Engineer: The target is a DUF488 family protein from Actinomycetes, and the binder is a helical minibinder of 84 residues.

Target sequence: MVRSRRVQVRRVYDPADEEADGSRVLVDRIWPRGLSKEAAALDEWCKDVAPSTGLRTWYGHDPARFEEFTRRYRTELRDEPHTAALQHLRELSRHGTLTLLTATRDRDISAAAVLRDVLTKD

Starting binder sequence: SEYMLMKARSLARSWDKSSAEFEEYIEEFKRYMEYLVKDEAEDKADKEGLDEAGLQRALKILKKMYEEYYEDLLEALEEWKAAE

The two are predicted to dock like this:
């Protein structure tokens, strides 16, 4: 198949678009405080794909660290349990749009943004 | 609070792995708390147009709320372990 993958990143708090979102997968390690499963409208919570706690704590969403965070996170994605979780996401994206959900405020420097790039550009 | 404890219990009941793994999750939550508080406070400040004083008030309130929820998660875990 020679087409752009349909993988997008949205905030979990944004209203679901059932026709446009396809598979809706939360990729944060921590369930958002106070969010109900009904409001999230998730198909699944794939916490195993999220960055390790140590990497996340070191990163702290510091824009100056984003490039290095990306390199380290891509390395984590090559080992279990991340590898199996990533393969699962790839399979979902082959069947339609995959929407990666995150509670992170700045989506452009989120782990979900790195995942989108891995799933669409690699 | 009673509402947040209900949420913690719901998360525990829906957990598809062992109570030991739920305990590890709670430890991860604790390590993430400072980041989570900061992120939610900054999001609130952006949405409501808060100045620095408003941001500091939001940080203080959210820190307390997250600390209470952490205790609610621990309580849900203890209830689970007692039922085993």

Where does the binder sit?

Analyst: The site is mostly loops, including target R29, I30, W31, R33 through S36, W45, G60, H61 and A103 through R105. The target's helices add residues such as K37, K47, T53 and R56, and a strand supplies R11. The binder lays its second helix across this surface, with support from its first and third. All structures and binding effects here are computed predictions, not experimental measurements. Each mutant is compared with the template, meaning the best design so far.

Engineer: What does K7L do in the binder's first helix?

Analyst: It is computed to be strongly unfavorable. Binder K7 only grazes target G34 and S36, yet with leucine there the binder has no reliable predicted placement. Such light contacts do not explain so large an effect.

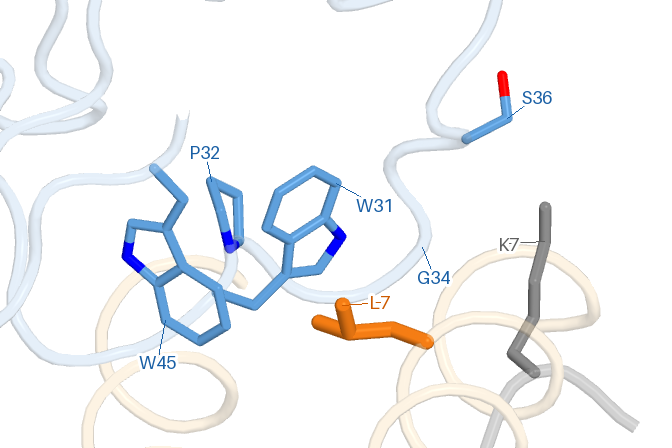
K7L laid onto the template's pose near target W31, G34, S36 and W45, with the old side chain in gray, the new one in orange and target residues in blue. Each close-up shows one of several predicted models, with close polar atoms joined by dashes; the description keeps to bonds found in a majority of the models.

Engineer: And Y66Q, in the third helix?

Analyst: This edit is also computed to be unfavorable by a wide margin. Binder Y66 rests against target R33, and the glutamine mutant cannot be placed with confidence. An aromatic ring offers arginine a broad, flat surface, which glutamine probably cannot replace.

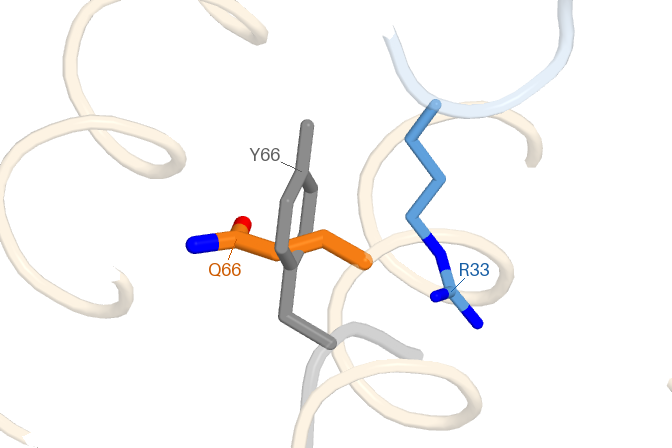
Binder edit Y66Q beside target R33.

Engineer: How does E42Y fare in the second helix?

Analyst: It is computed to be unfavorable. Binder E42 lies against target R105 and forms a salt bridge with it, while the mutant's pose is uncertain. The cause could be the lost negative charge, the added bulk or both.

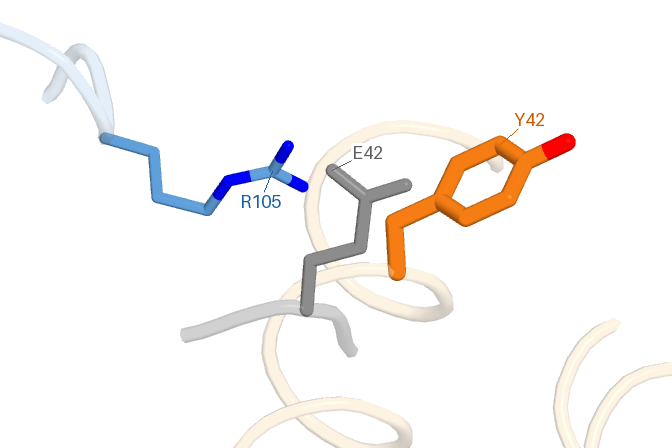
Binder edit E42Y with target R105.

Engineer: What about Y35R, on the same helix?

Analyst: Arginine there is computed to be unfavorable. Binder Y35 hydrogen-bonds to target R56 and H61 and sits against R56 and G60. No dependable pose emerges for the mutant, plausibly because it gives up the ring and brings a positive charge next to target R56.

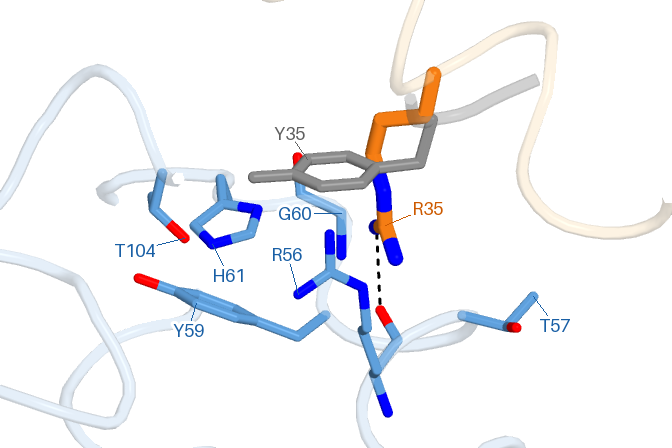
Binder edit Y35R among target R56, G60 and H61.

Engineer: What happens with E40H?

Analyst: The mutant is computed to be highly unfavorable. In the template, E40 on the second helix forms a salt bridge with target R33. Histidine is mostly uncharged at neutral pH, so losing that pairing may be why the mutant has no clear docking position.

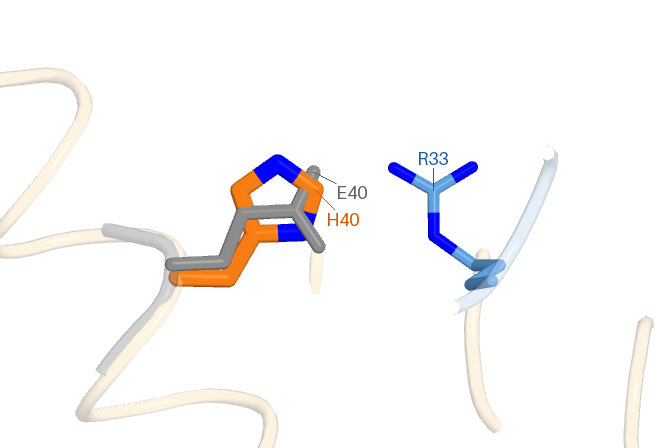
E40H laid onto the template's pose beside target R33.

Engineer: How does Y32D, in the middle of the second helix, compare?

Analyst: It is computed to be strongly favorable, and this mutant becomes the template. Binder Y32 lies against target R29, I30, T53 and R56. The much smaller aspartate still touches I30 and adds a salt bridge to R56. Nearby, binder E28 gives up its packing against target R29 and its hydrogen bond to T53. The likely reading is that a spot flanked by arginines suits a compact acid better than a large ring, enough to outweigh the lost packing.

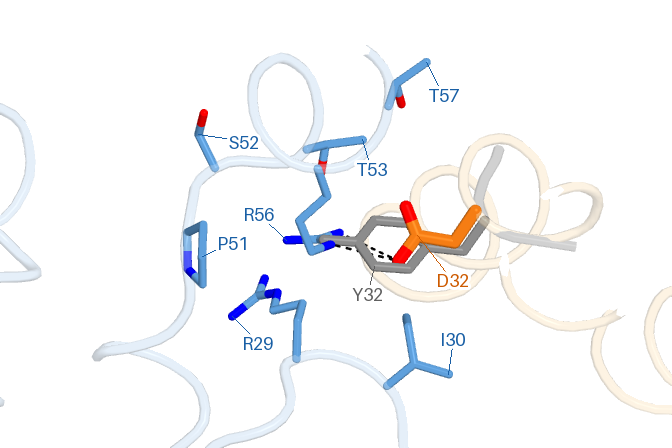
Binder edit Y32D among target R29, I30, T53 and R56.

Engineer: With D32 carried forward, what does Y25I do?

Analyst: That edit is computed to be very unfavorable. Binder Y25, early in the second helix, nestles against target I30 and W45 and hydrogen-bonds to the backbone of W31. The mutant has no trustworthy pose. Isoleucine is hydrophobic but lacks the ring, the reach and the hydroxyl, which suggests that hydrophobicity alone is not enough here.

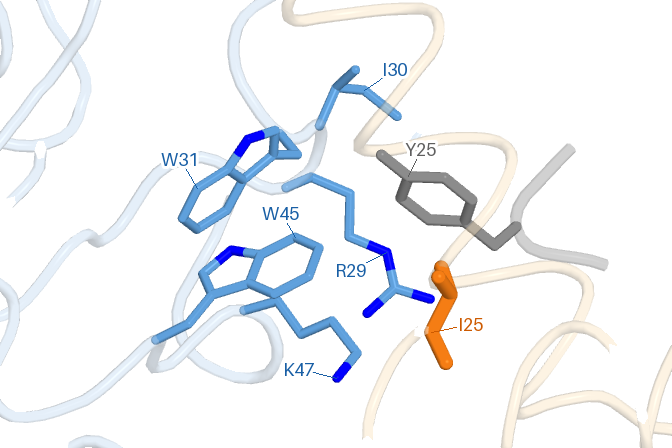
Y25I laid onto the template's pose near target I30, W31 and W45.

Engineer: What is the result for D39L, further along that helix?

Analyst: Leucine is computed to be strongly unfavorable. Binder D39 touches target T104 and R105 and hydrogen-bonds to the R105 backbone. Leucine has a similar branched shape, but its side chain cannot accept a hydrogen bond, which may be why the mutant is not placed reliably.

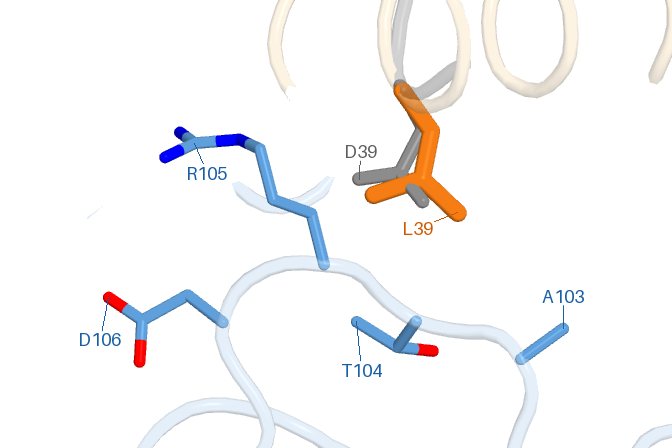
D39L laid onto the template's pose near target A103, T104, R105 and D106.

Engineer: And D39T at the same position?

Analyst: It too is computed to be strongly unfavorable, again with an uncertain pose. Threonine can hydrogen-bond, but it is shorter and uncharged. Taken with the leucine mutant, this suggests that the target backbone at R105 calls for aspartate's particular reach and charge.

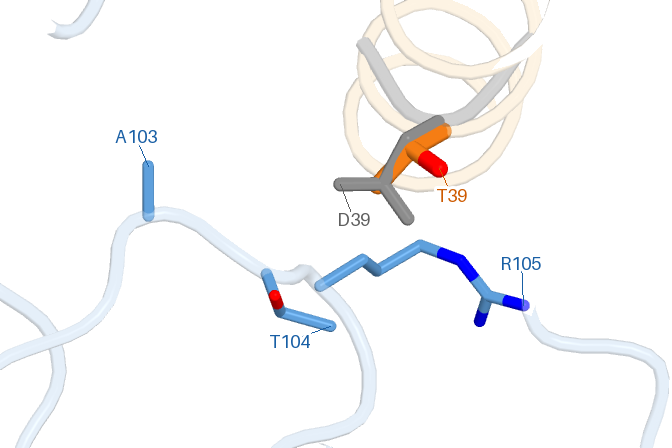
D39T laid onto the template's pose near target A103, T104 and R105.

Engineer: What does E28A do?

Analyst: By a large margin, it is computed to be unfavorable. In this template, E28 on the second helix forms a salt bridge with target R29 and leans on T53. Alanine removes the charge and most of the side chain, and no convincing complex is predicted. The pairing with R29 probably helps hold the helix in place.

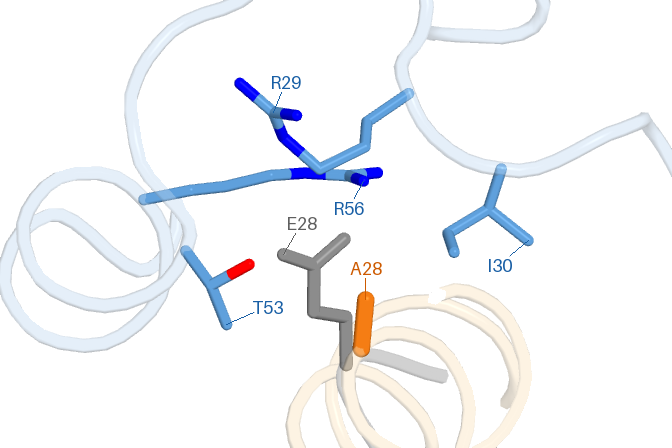
Binder edit E28A with target R29, I30, T53 and R56.

Engineer: How about E42D?

Analyst: It is computed to be roughly neutral, so the template keeps E42. The shorter aspartate still touches target R105 but no longer forms the salt bridge. That bridge therefore seems dispensable, and the trouble with tyrosine more likely comes from its bulk or from removing negative charge near R105.

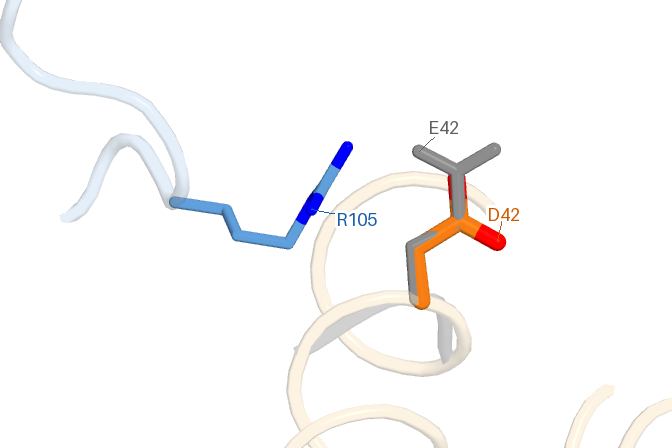
Binder edit E42D beside target R105.

Engineer: What about D46Y, toward the end of the second helix?

Analyst: This mutant is computed to be highly unfavorable. Binder D46 forms a salt bridge with target R105, whereas tyrosine makes no lasting contact with the target. Binder E42 also stops packing against R105, so D46 may hold that arginine where its neighbor can meet it.

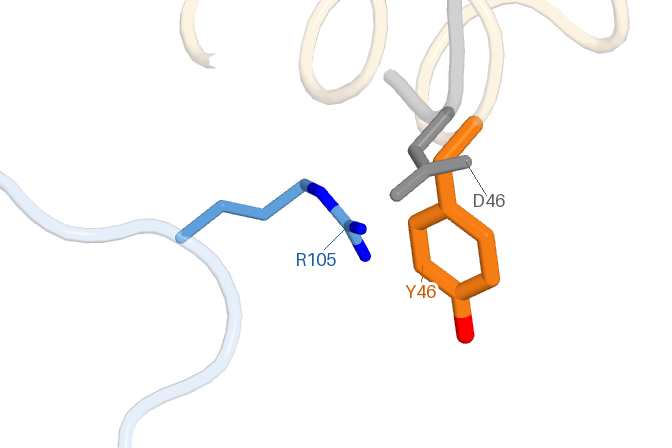
Binder edit D46Y with target R105.

Engineer: How does W15Y fare, in the loop after the first helix?

Analyst: The swap is computed to be very unfavorable. Binder W15 lies against both target W45 and K47, while tyrosine retains only K47. Tryptophan's larger double ring is apparently needed to reach W45.

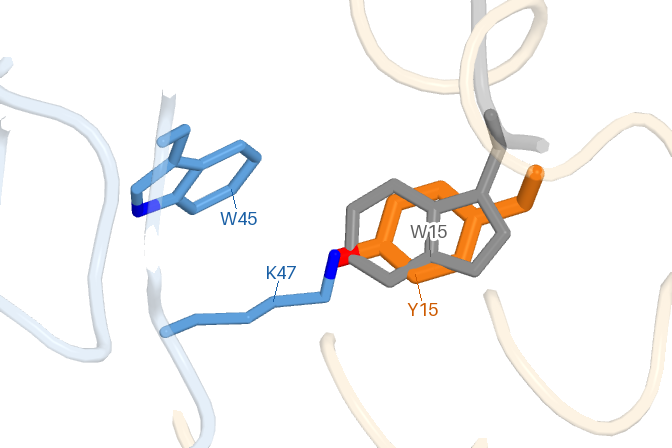
Binder edit W15Y with target W45 and K47.

Engineer: Back on the second helix, what does D43E do?

Analyst: It is computed to be strongly unfavorable. Like aspartate, glutamate forms a salt bridge with target R11 and touches R105. The close approach of binder K47 to the like-charged target R11 even disappears. The contacts do not account for this result.

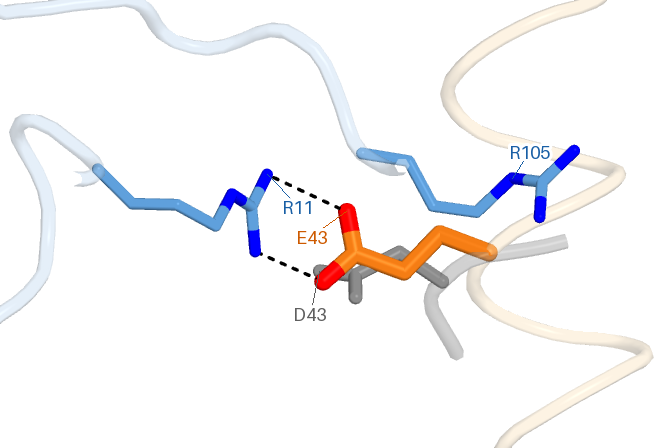
Binder edit D43E with target R11 and R105.

Engineer: And D43W?

Analyst: Tryptophan is likewise computed to be strongly unfavorable, and here the binder's placement is unresolved. The edit removes the acid that pairs with target R11 and adds a bulky ring. Since glutamate keeps the charge and also fares poorly, the position may have little tolerance for anything larger than aspartate.

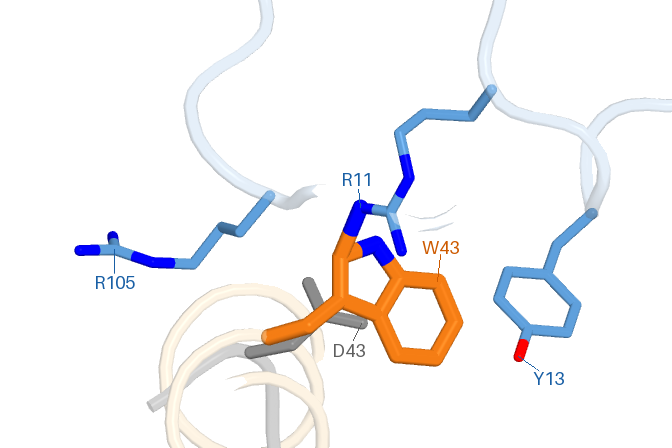
Binder edit D43W near target R11, Y13 and R105.

Engineer: What does K7L do on the current template?

Analyst: Here it is computed to be favorable, and L7 joins D32 in the template. Binder K7 only brushes target G34, L35 and S36, while leucine settles against G34 and S36. Elsewhere, binder E28 regains its hydrogen bond to target T53, and binder Y35 gains packing against target R56 while losing its hydrogen bond to H61.

Leucine may fit this loop more snugly than a flexible, charged lysine, but that cannot be the whole story, because the same edit is strongly unfavorable in the starting design. The two backgrounds differ only at binder position 32. Perhaps D32 steadies the modelled pose enough for the added packing to count.

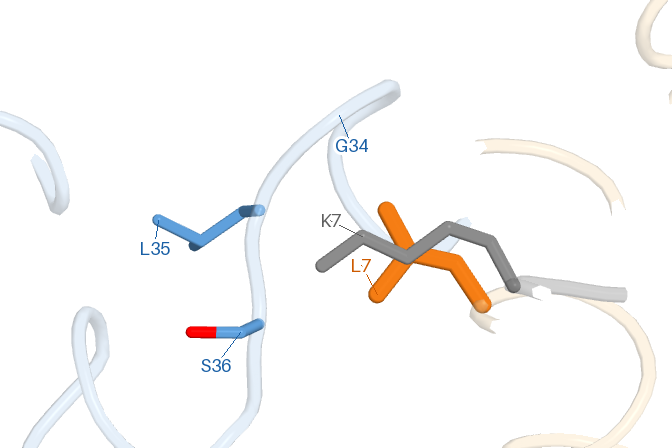
Binder edit K7L with target G34, L35 and S36.

Engineer: With L7 and D32 in place, what happens with D46P?

Analyst: Proline is computed to be highly unfavorable. The salt bridge to target R105 goes, and no stable contact replaces it. Further away, binder E28 loses its hydrogen bond and packing with target T53, and binder Y35 trades packing against target R56 for a hydrogen bond to H61. Proline may distort the helix, but the loss it shares with tyrosine at this position is the pairing with R105.

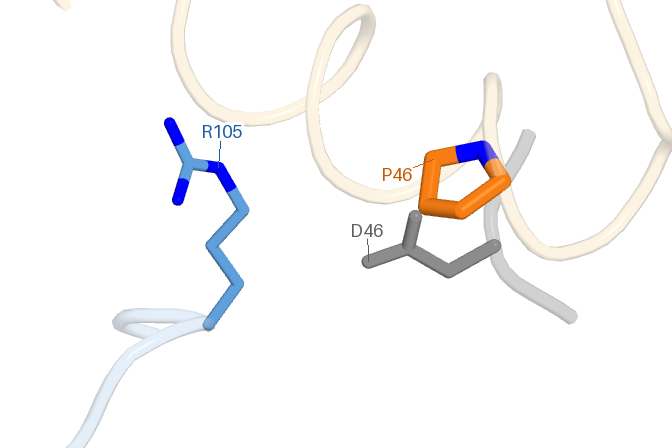
Binder edit D46P beside target R105.

Engineer: What about R57K, in the binder's third helix?

Analyst: It is computed to make little difference, so the template stays. Neither arginine nor lysine makes a consistent contact with the target, and the edit preserves the charge, which fits the lack of effect.

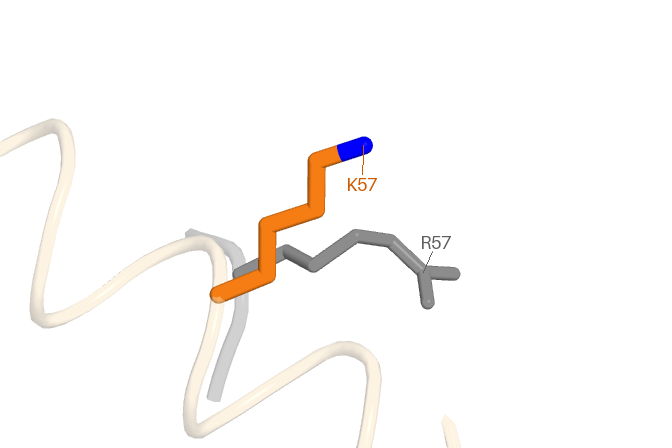
Binder edit R57K, with no target residue close enough to be drawn.

Engineer: Which design ranks best overall?

Analyst: The starting design with Y32D+K7L, which is computed to be far more favorable than the start and has a confidently predicted interface.

Final binder sequence: SEYMLMLARSLARSWDKSSAEFEEYIEEFKRDMEYLVKDEAEDKADKEGLDEAGLQRALKILKKMYEEYYEDLLEALEEWKAAE

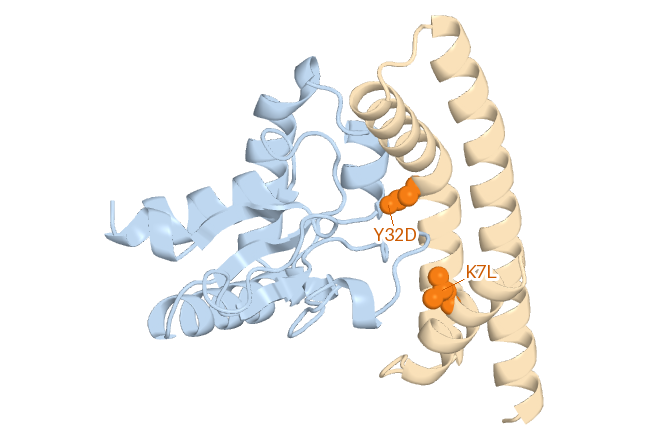
The whole final complex, with the target in pale blue, the binder in pale orange and the changed side chains, L7 and D32, as orange spheres.

Engineer: So what does this target want from a binder?

Analyst: The predictions favor a helix that presents acids to the target's arginines: binder E28 to R29, D32 to R56, E40 to R33, D43 to R11 and D46 to R105, with D39 hydrogen-bonding to the R105 backbone. Length can matter as well as charge, since binder position 43 prefers aspartate to glutamate, while position 42 accepts either.

Around those acids they favor aromatic side chains: binder W15 against target W45 and K47, Y25 against I30 and W45, Y35 against R56, G60 and H61, and Y66 against R33. Leucine at binder position 7 improves predicted binding alongside D32, but not alongside Y32.

The predictions argue against replacing those acids with uncharged residues, putting a bulky ring at binder position 32 or 43, shrinking W15, Y25 or Y66, and placing a positive charge at position 35, next to the target's R56.